Biochemist: The target is a phosphoglycerate/bisphosphoglycerate mutase from Alphaproteobacteria, with this sequence: MTSQLPSILVIRHGETQWNVAGRLQGFRDTPLTVNGIRQALAVAVRLSSVLEELHGAGFWVSPLGRARQTASILADTWSVPFEDFVEEKGLSERSYGVWEGLSLEEVQRQLPDQFEANEADPWNYCMPGGESRTAFTDRVRAWLDGLDASRPHVVVTHSGSLRALRGIYTRASGDTILTYREPQTAAFLLSEGKETMLNPSSTLLRAMGCEGGGRTVAI

The starting minibinder is: GLTLEEKATILLRTAKRFLEELGDNPYFRAAAETAISYIKSARKVIKEMGEKNEELRILVKVLARLLLKRMREAGIDSEELEEIINSD

Computed backbone of the complex, before any changes:
Amino acid sequence: MTSQLPSILVIRHGETQWNVAGRLQGFRDTPLTVNGIRQALAVAVRLSSVLEELHGAGFWVSPLGRARQTASILADTWSVPFEDFVEEKGLSERSYGVWEGLSLEEVQRQLPDQFEANEADPWNYCMPGGESRTAFTDRVRAWLDGLDASRPHVVVTHSGSLRALRGIYTRASGDTILTYREPQTAAFLLSEGKETMLNPSSTLLRAMGCEGGGRTVAI
Amino acid sequence: GLTLEEKATILLRTAKRFLEELGDNPYFRAAAETAISYIKSARKVIKEMGEKNEELRILVKVLARLLLKRMREAGIDSEELEEIINSD
């Protein structure tokens, strides 16, 4: 753990077709919907004044296409070169292995023993081909611990990695992290060991012709 | 009637739709000028709201910048959009 954590603005990617369908994505890559593209623009506008206060920020993006699409919209809106967003594998979504492409209901029906094993130990169960939540959180922590603490950072990532970052940064218990929920358009400013949720106003979302909500698959 | 917030929202959404459709429009110049008109109308309504609505003011500038980029790619410039982008 760094002795002094920098300010971090953490941004979830916009809606994908699998978010709409309630399907686990992990490392599988689906593009943003039209609603997701409009969400990313709304988030960019909402965060513009916050970004102005994060002088000299480093920019990071998950290598997954949905995150890169979101980052490209942010970059264009903010007039930041897209190449300033460093791809970071540690910020990829949790791998769900053989569960990827399935809804949670389909996992429960098709793979009931695996579903029950995960319910019994949500931190250490590792679905075939995937990551345990512990292993996933450890790679996110490793990235966080390696950050240059002398400057703020802006991160475009996924629901799972966003929740992990929130938990690590605020020193939340594992049980608390499992309760985390957020809208698709949520961003979090992590500063001085605390978090602040930043979300576009309903007025801004209406002006964009989009909705701020979206599906969050809780596992 | 519509509130000032509702008017601004509709005007901005309409401007955005014209911007989204510029690449396929055989009447590009007229469509661009229509989008400018909606951006200007939205800016006026936001000013009349009597409050600084930072998100909407920023959206006006973003739309103006994106539209000016598209127009310049087509060889058309706009002093009006430059003024909007650079305004306080």

Structural biologist: All the structures and binding changes we discuss are computed predictions, not experimental observations.

Biochemist: What happens to the binder with E20→W + E54→H + R65→H?

Structural biologist: E20, on helix 1, forms a salt bridge with the target's R38. On helix 3, E54 grazes target S49, and R65 hydrogen-bonds to the backbone of target T77. Predicted affinity decreases, so the starting design remains the parent sequence. The variant cannot be placed reliably on the target, but losing those polar links is a plausible cause.

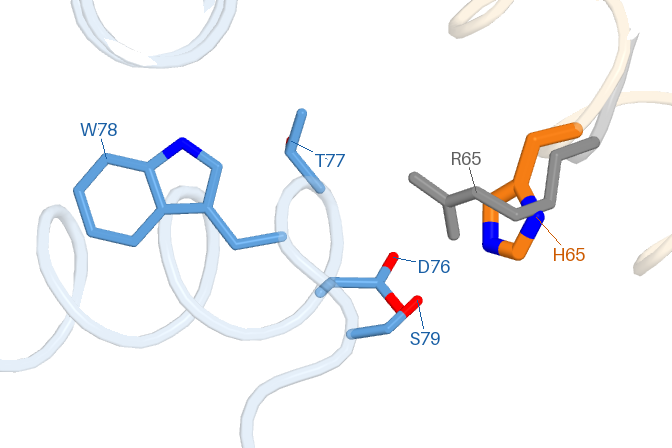
R65→H near target D76, T77 and W78, with the old side chain gray, the new one orange and target residues blue. The close-ups each come from a single predicted structure, whose polar contacts are dashed; the text goes by what most predictions agree on, which may be fewer bonds.

Biochemist: And E55→D + L56→M + K69→V, all on helix 3?

Structural biologist: E55 forms a salt bridge with target R46, hydrogen-bonds to both the side chain and backbone of target S201, and rests against target L204. L56 touches target T203, and K69 pairs with target D76. The calculation disfavors this variant and leaves its geometry uncertain. Aspartate, one carbon shorter, may fall short of glutamate's partners, and valine cannot form a salt bridge.

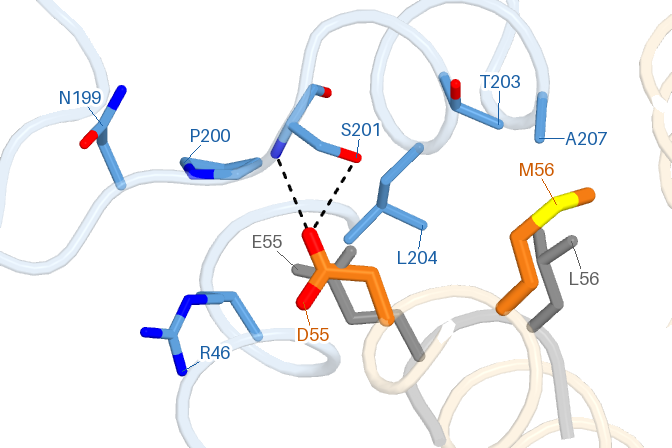
E55→D + L56→M beside target R46, S201, T203 and L204.

Biochemist: How about T9→Y + R65→N?

Structural biologist: T9, on helix 1, lies against the target's R206 and A207, while R65 bonds to the target backbone at T77. Predicted affinity is lower, with no dependable model of the complex. Tyrosine could be too bulky for the space, or asparagine too short to reach that backbone.

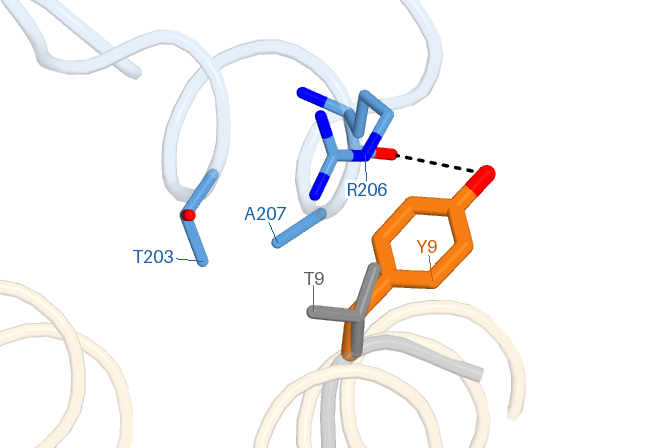
T9→Y with target T203, R206 and A207.

Biochemist: What comes of R13→F + E55→I?

Structural biologist: R13, on helix 1, donates a hydrogen bond to the backbone of target R206, and E55 has its polar links to target R46 and S201. The pair is expected to reduce affinity. Where the new side chains sit is unclear, but neither can hydrogen-bond, so they may leave polar target groups without partners.

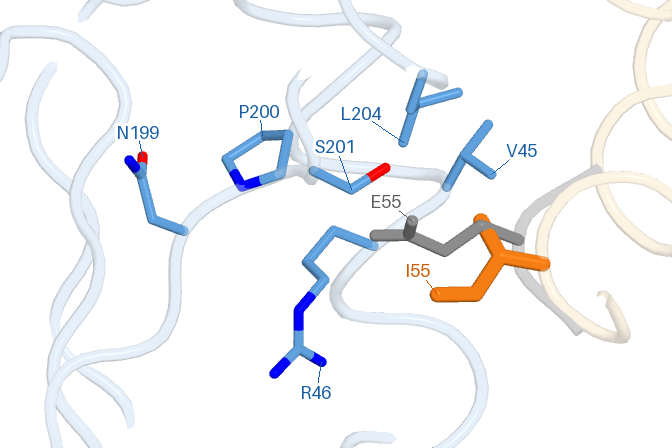
E55→I, overlaid on the pose of the parent sequence, near target V45, R46, S201 and L204.

Biochemist: What does L66→R do alone?

Structural biologist: L66, on helix 3, only brushes target D76. Predicted affinity is essentially unchanged, so leucine stays. Arginine reaches target L41, forms a salt bridge with target D76 and hydrogen-bonds to target T77, while binder E54 gains a bond to target S49. Perhaps the cost of desolvating and ordering a long charged side chain cancels these gains.

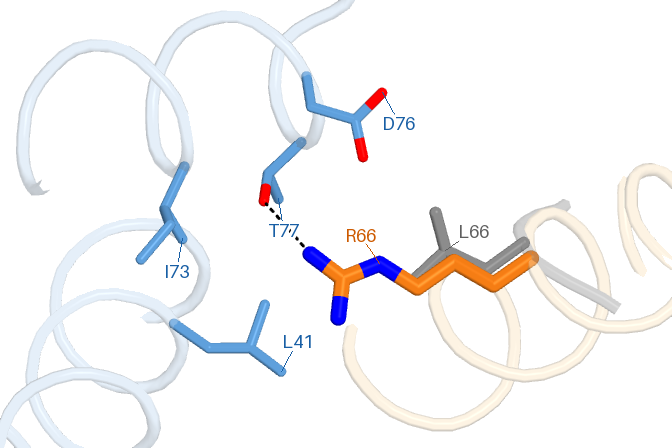
L66→R among target L41, I73, D76 and T77.

Biochemist: Staying on helix 3, what about I58→Q + R65→D?

Structural biologist: I58 makes a nonpolar contact with target V45, and R65 has its bond to target T77. This variant is disfavored by the calculation, and its placement is unresolved. Glutamine is probably a poorer match for valine, and aspartate would swap a hydrogen-bond donor for a negative charge not far from target D76.

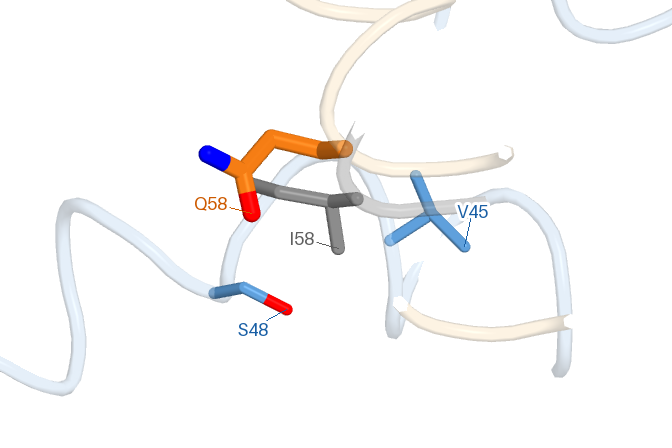
I58→Q next to target V45 and S48.

Biochemist: How does R13→V + L66→K fare?

Structural biologist: R13 bonds to the target backbone at R206, whereas L66 hardly meets target D76. Predicted affinity decreases, and no trustworthy arrangement emerges. Valine's side chain cannot replace the hydrogen bond, and its branched shape is less suited to a helix, though the two mutations cannot be judged separately here.

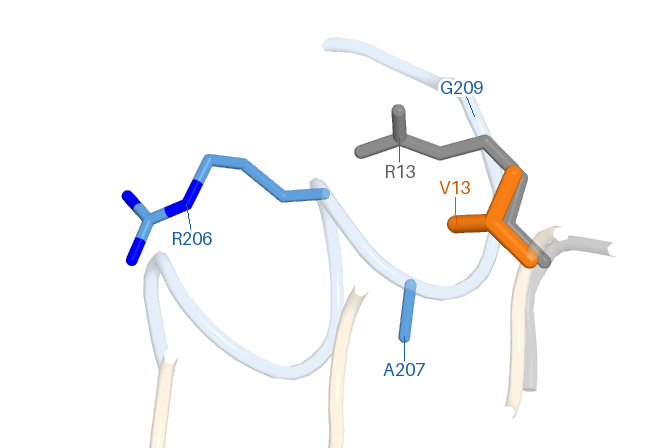
R13→V near target R206, A207 and G209.

Biochemist: What if the only mutation is E55→A?

Structural biologist: That trims away the side chain that engages target R46, S201 and L204. Predicted affinity is lower, and the parent sequence is still the starting one. The new contacts are uncertain, but this time the effect belongs to position 55 alone. It likely reflects the missing carboxylate, which supplies both a salt bridge and hydrogen bonds.

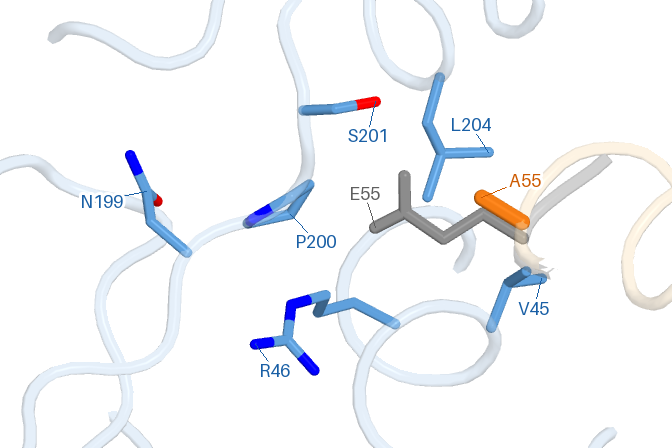
E55→A, superimposed on the pose of the parent sequence, with target R46, S201 and L204.

Biochemist: And T9→V by itself?

Structural biologist: T9 sits against target R206 and A207 without hydrogen-bonding to either. Predicted affinity increases, and this variant becomes the parent sequence. Valine touches the same residues and has nearly the same shape, with a methyl in place of the hydroxyl. The spot seems to prefer a compact nonpolar group, perhaps because burying a hydroxyl with no partner on the target is costly.

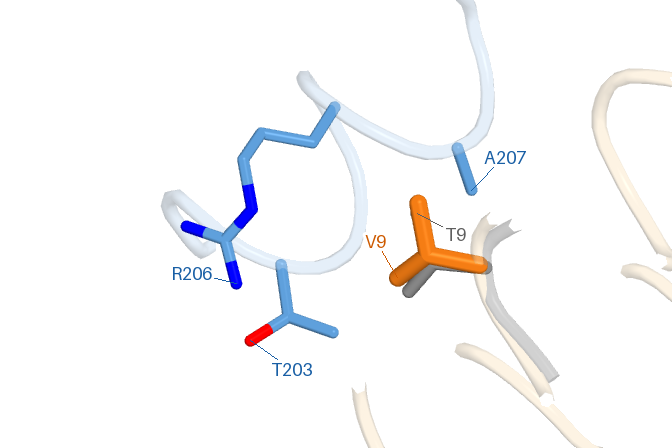
T9→V beside target T203, R206 and A207.

Biochemist: With V9 in place, what does R13→N + N53→G do?

Structural biologist: R13 still bonds to the backbone of target R206, and N53, in a binder loop, has no lasting contact with the target. The calculation strongly disfavors the pair and cannot settle on a binding geometry. The shorter side chain at 13 might lose its bond, or glycine might loosen the loop leading into helix 3.

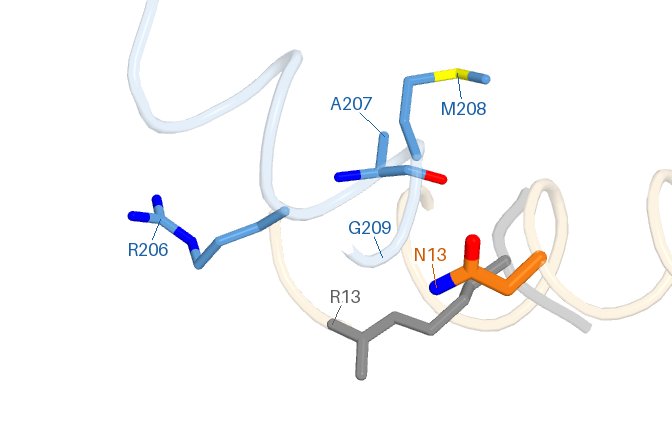
R13→N with target R206, A207, M208 and G209.

Biochemist: What about E55→K + I58→F?

Structural biologist: E55 holds target R46 and S201, while I58 lies against target V45 and S48. Predicted affinity is far lower. There is no reliable structure to inspect, but lysine would put a positive charge beside the target's arginine, and phenylalanine may crowd the space that isoleucine fills.

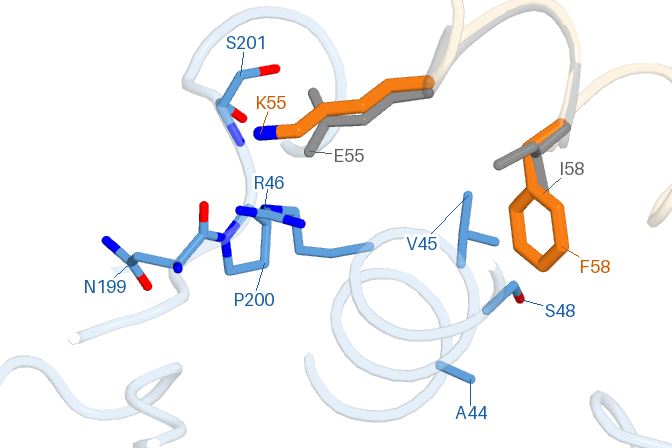
E55→K + I58→F, laid over the pose of the parent sequence, near target V45, R46, S48 and S201.

Biochemist: How does R13→N + K16→V + L66→K turn out?

Structural biologist: R13 has its bond to target R206, and L66 skims target D76. K16, on helix 1, touches target M208 but lies close to the like charge of target R38. The combination is expected to enhance affinity, and all three mutations join the parent sequence. N13 nestles against target A207 and hydrogen-bonds to its backbone, although binder V9 loses touch with that alanine. V16 keeps the M208 contact. K66 rests on target L41, pairs with target D76 and hydrogen-bonds to target T77.

Biochemist: Can the credit be divided?

Structural biologist: Not cleanly. Relieving repulsion from target R38 is plausible, and the new polar links may help. Yet R13→N and L66→K each appear in a disfavored variant, and arginine at 66 makes similar contacts with no predicted gain. The accompanying mutations seem to matter.

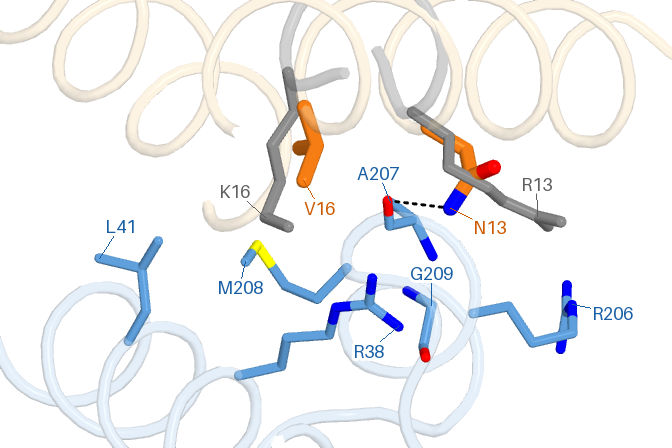
R13→N + K16→V near target R38, R206, A207 and M208.

Biochemist: From there, what does E20→R + E55→D give?

Structural biologist: Both glutamates form salt bridges, E20 with target R38 and E55 with target R46. Predicted affinity decreases sharply, and the complex is poorly defined. Arginine at 20 would turn attraction into repulsion, while aspartate at 55 keeps the charge but may again lack the reach.

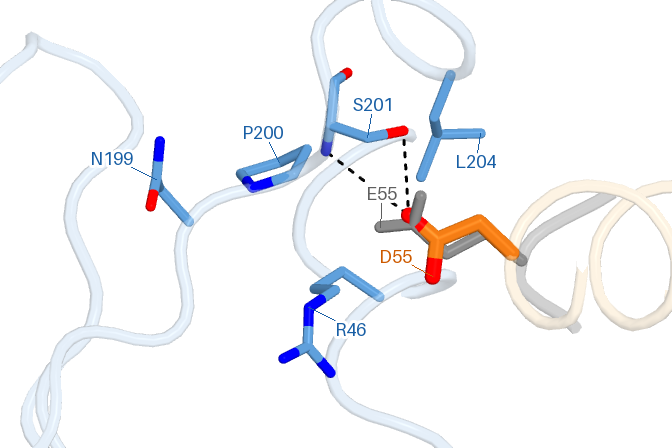
E55→D beside target R46, S201 and L204.

Biochemist: And E55→Y + K69→H?

Structural biologist: E55 links target R46, S201 and L204, and K69 pairs with target D76. This variant is heavily disfavored by the calculation. The binder shifts on the target. Y55 leans on target V45 and R46 and hydrogen-bonds to the arginine, but the salt bridge and the S201 bonds are gone. H69 finds no consistent partner, and binder N13 loses its packing and a hydrogen bond at target A207. Tyrosine's new contacts apparently cannot make up for these losses.

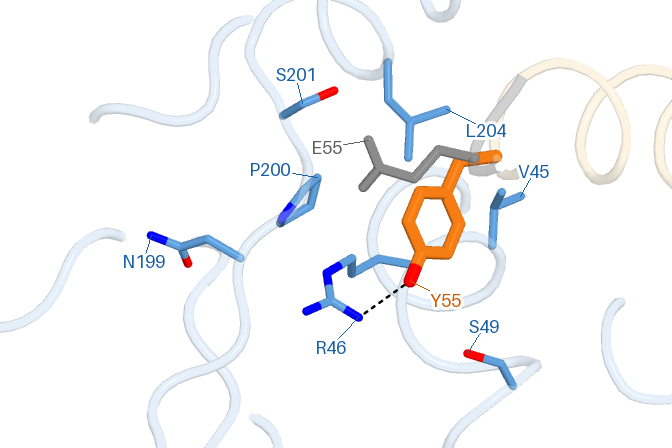
E55→Y among target V45, R46, S49 and S201.

Biochemist: On helix 1, what is the effect of E5→V + N13→K + E20→K?

Structural biologist: E5 touches and hydrogen-bonds to target T203, N13 bonds to the backbone of target A207, and E20 pairs with target R38. Together the mutations are expected to reduce affinity greatly. Their contacts cannot be assigned with confidence. They make the helix much more positive, which probably suits a surface bearing target R38 and R206 poorly.

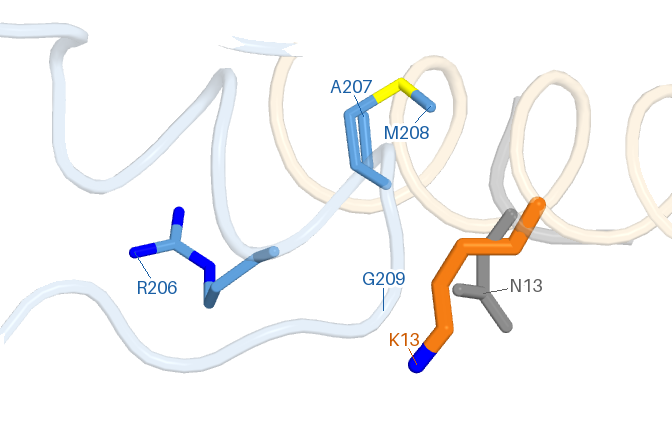
N13→K near target R206, A207, M208 and G209.

Biochemist: What happens with I10→E + Y27→D?

Structural biologist: Neither I10, on helix 1, nor Y27, in a binder loop, makes persistent contact with the target. Predicted affinity is higher, so both mutations enter the parent sequence. The new residues also stay clear of the target, and binder N13 no longer packs against target A207, so the contacts do not explain the gain. Extra negative charge might complement the target's arginines from a distance, but that is speculation.

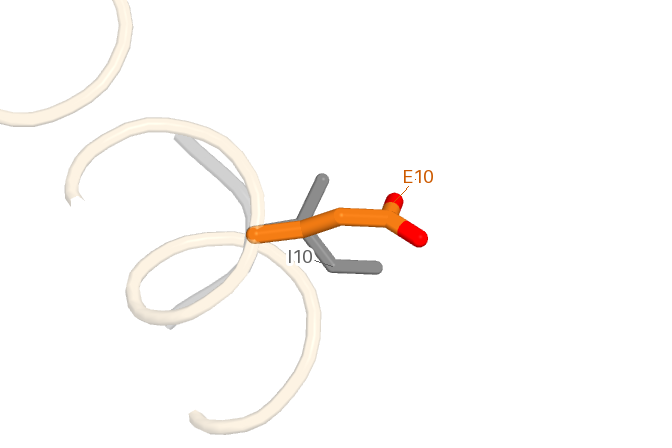
I10→E on the binder, with no target residue near enough to be drawn.

Biochemist: How about L19→Y?

Structural biologist: L19 is on helix 1 and has no regular partner on the target. Predicted affinity stays about level, and leucine is retained. Tyrosine finds no partner either, which may be why it matters so little, although binder V9 regains its contact with target A207.

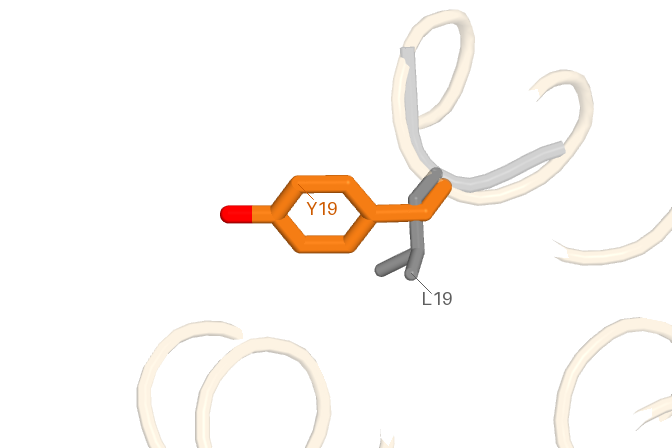
L19→Y, with no target residue close enough to appear.

Biochemist: And G1→S?

Structural biologist: G1 is at the binder's amino terminus and does not engage the target. The calculation is about indifferent to the mutation, so glycine stays. Serine likewise forms no stable contact, as one might expect at a loose chain end.

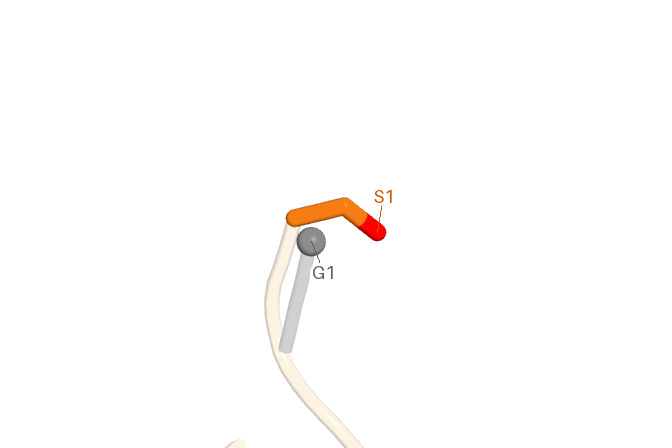
G1→S, with no target residue within drawing range.

Biochemist: Which design comes out best overall?

Structural biologist: It is the one carrying T9→V + I10→E + R13→N + K16→V + Y27→D + L66→K. Its predicted affinity is far higher than that of the starting design, and its interface is modelled with confidence. Its sequence is: GLTLEEKAVELLNTAVRFLEELGDNPDFRAAAETAISYIKSARKVIKEMGEKNEELRILVKVLARKLLKRMREAGIDSEELEEIINSD

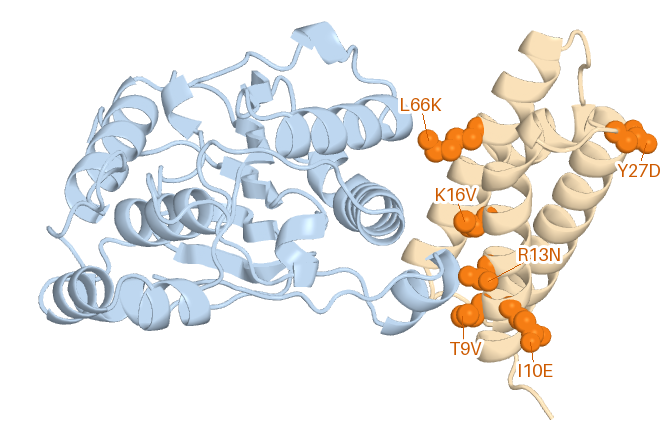
The whole final complex, with the target pale blue, the binder pale orange and the side chains that differ from the start as orange spheres.

Biochemist: So what does this target want from a binder?

Structural biologist: The predictions favor two helices with nonpolar contacts bordered by well-matched polar ones. On binder helix 3, I58 and L59 cover target V45, with L59 also reaching target L204 and M208, while L56 meets target T203 and V62 meets target T77. Position 55 favors glutamate, whose charge and length suit target R46 and S201. Every variant that replaces it is disfavored, though only alanine is examined alone. Farther along, the long basic side chains of R65, K66 and K69 serve target D76 and the nearby backbone.

On binder helix 1, the predictions favor a compact nonpolar valine at 9 against target R206, the one gain traced to a single mutation. The best design also has glutamate at 5 for target T203, leucine at 12 for target A207, asparagine at 13 for the target backbone at R206 and A207, uncharged valine at 16 for target M208, and glutamate at 20 for target R38. Acidic residues at 10 and 27 are favored as a pair, without direct contact.

The predictions argue against shortening E55 or removing its charge. With less certainty, because the mutations come in groups, they also argue against positive charge facing target R38 or R46, aromatic bulk at binder positions 9 and 58, and giving up binder R65 or K69.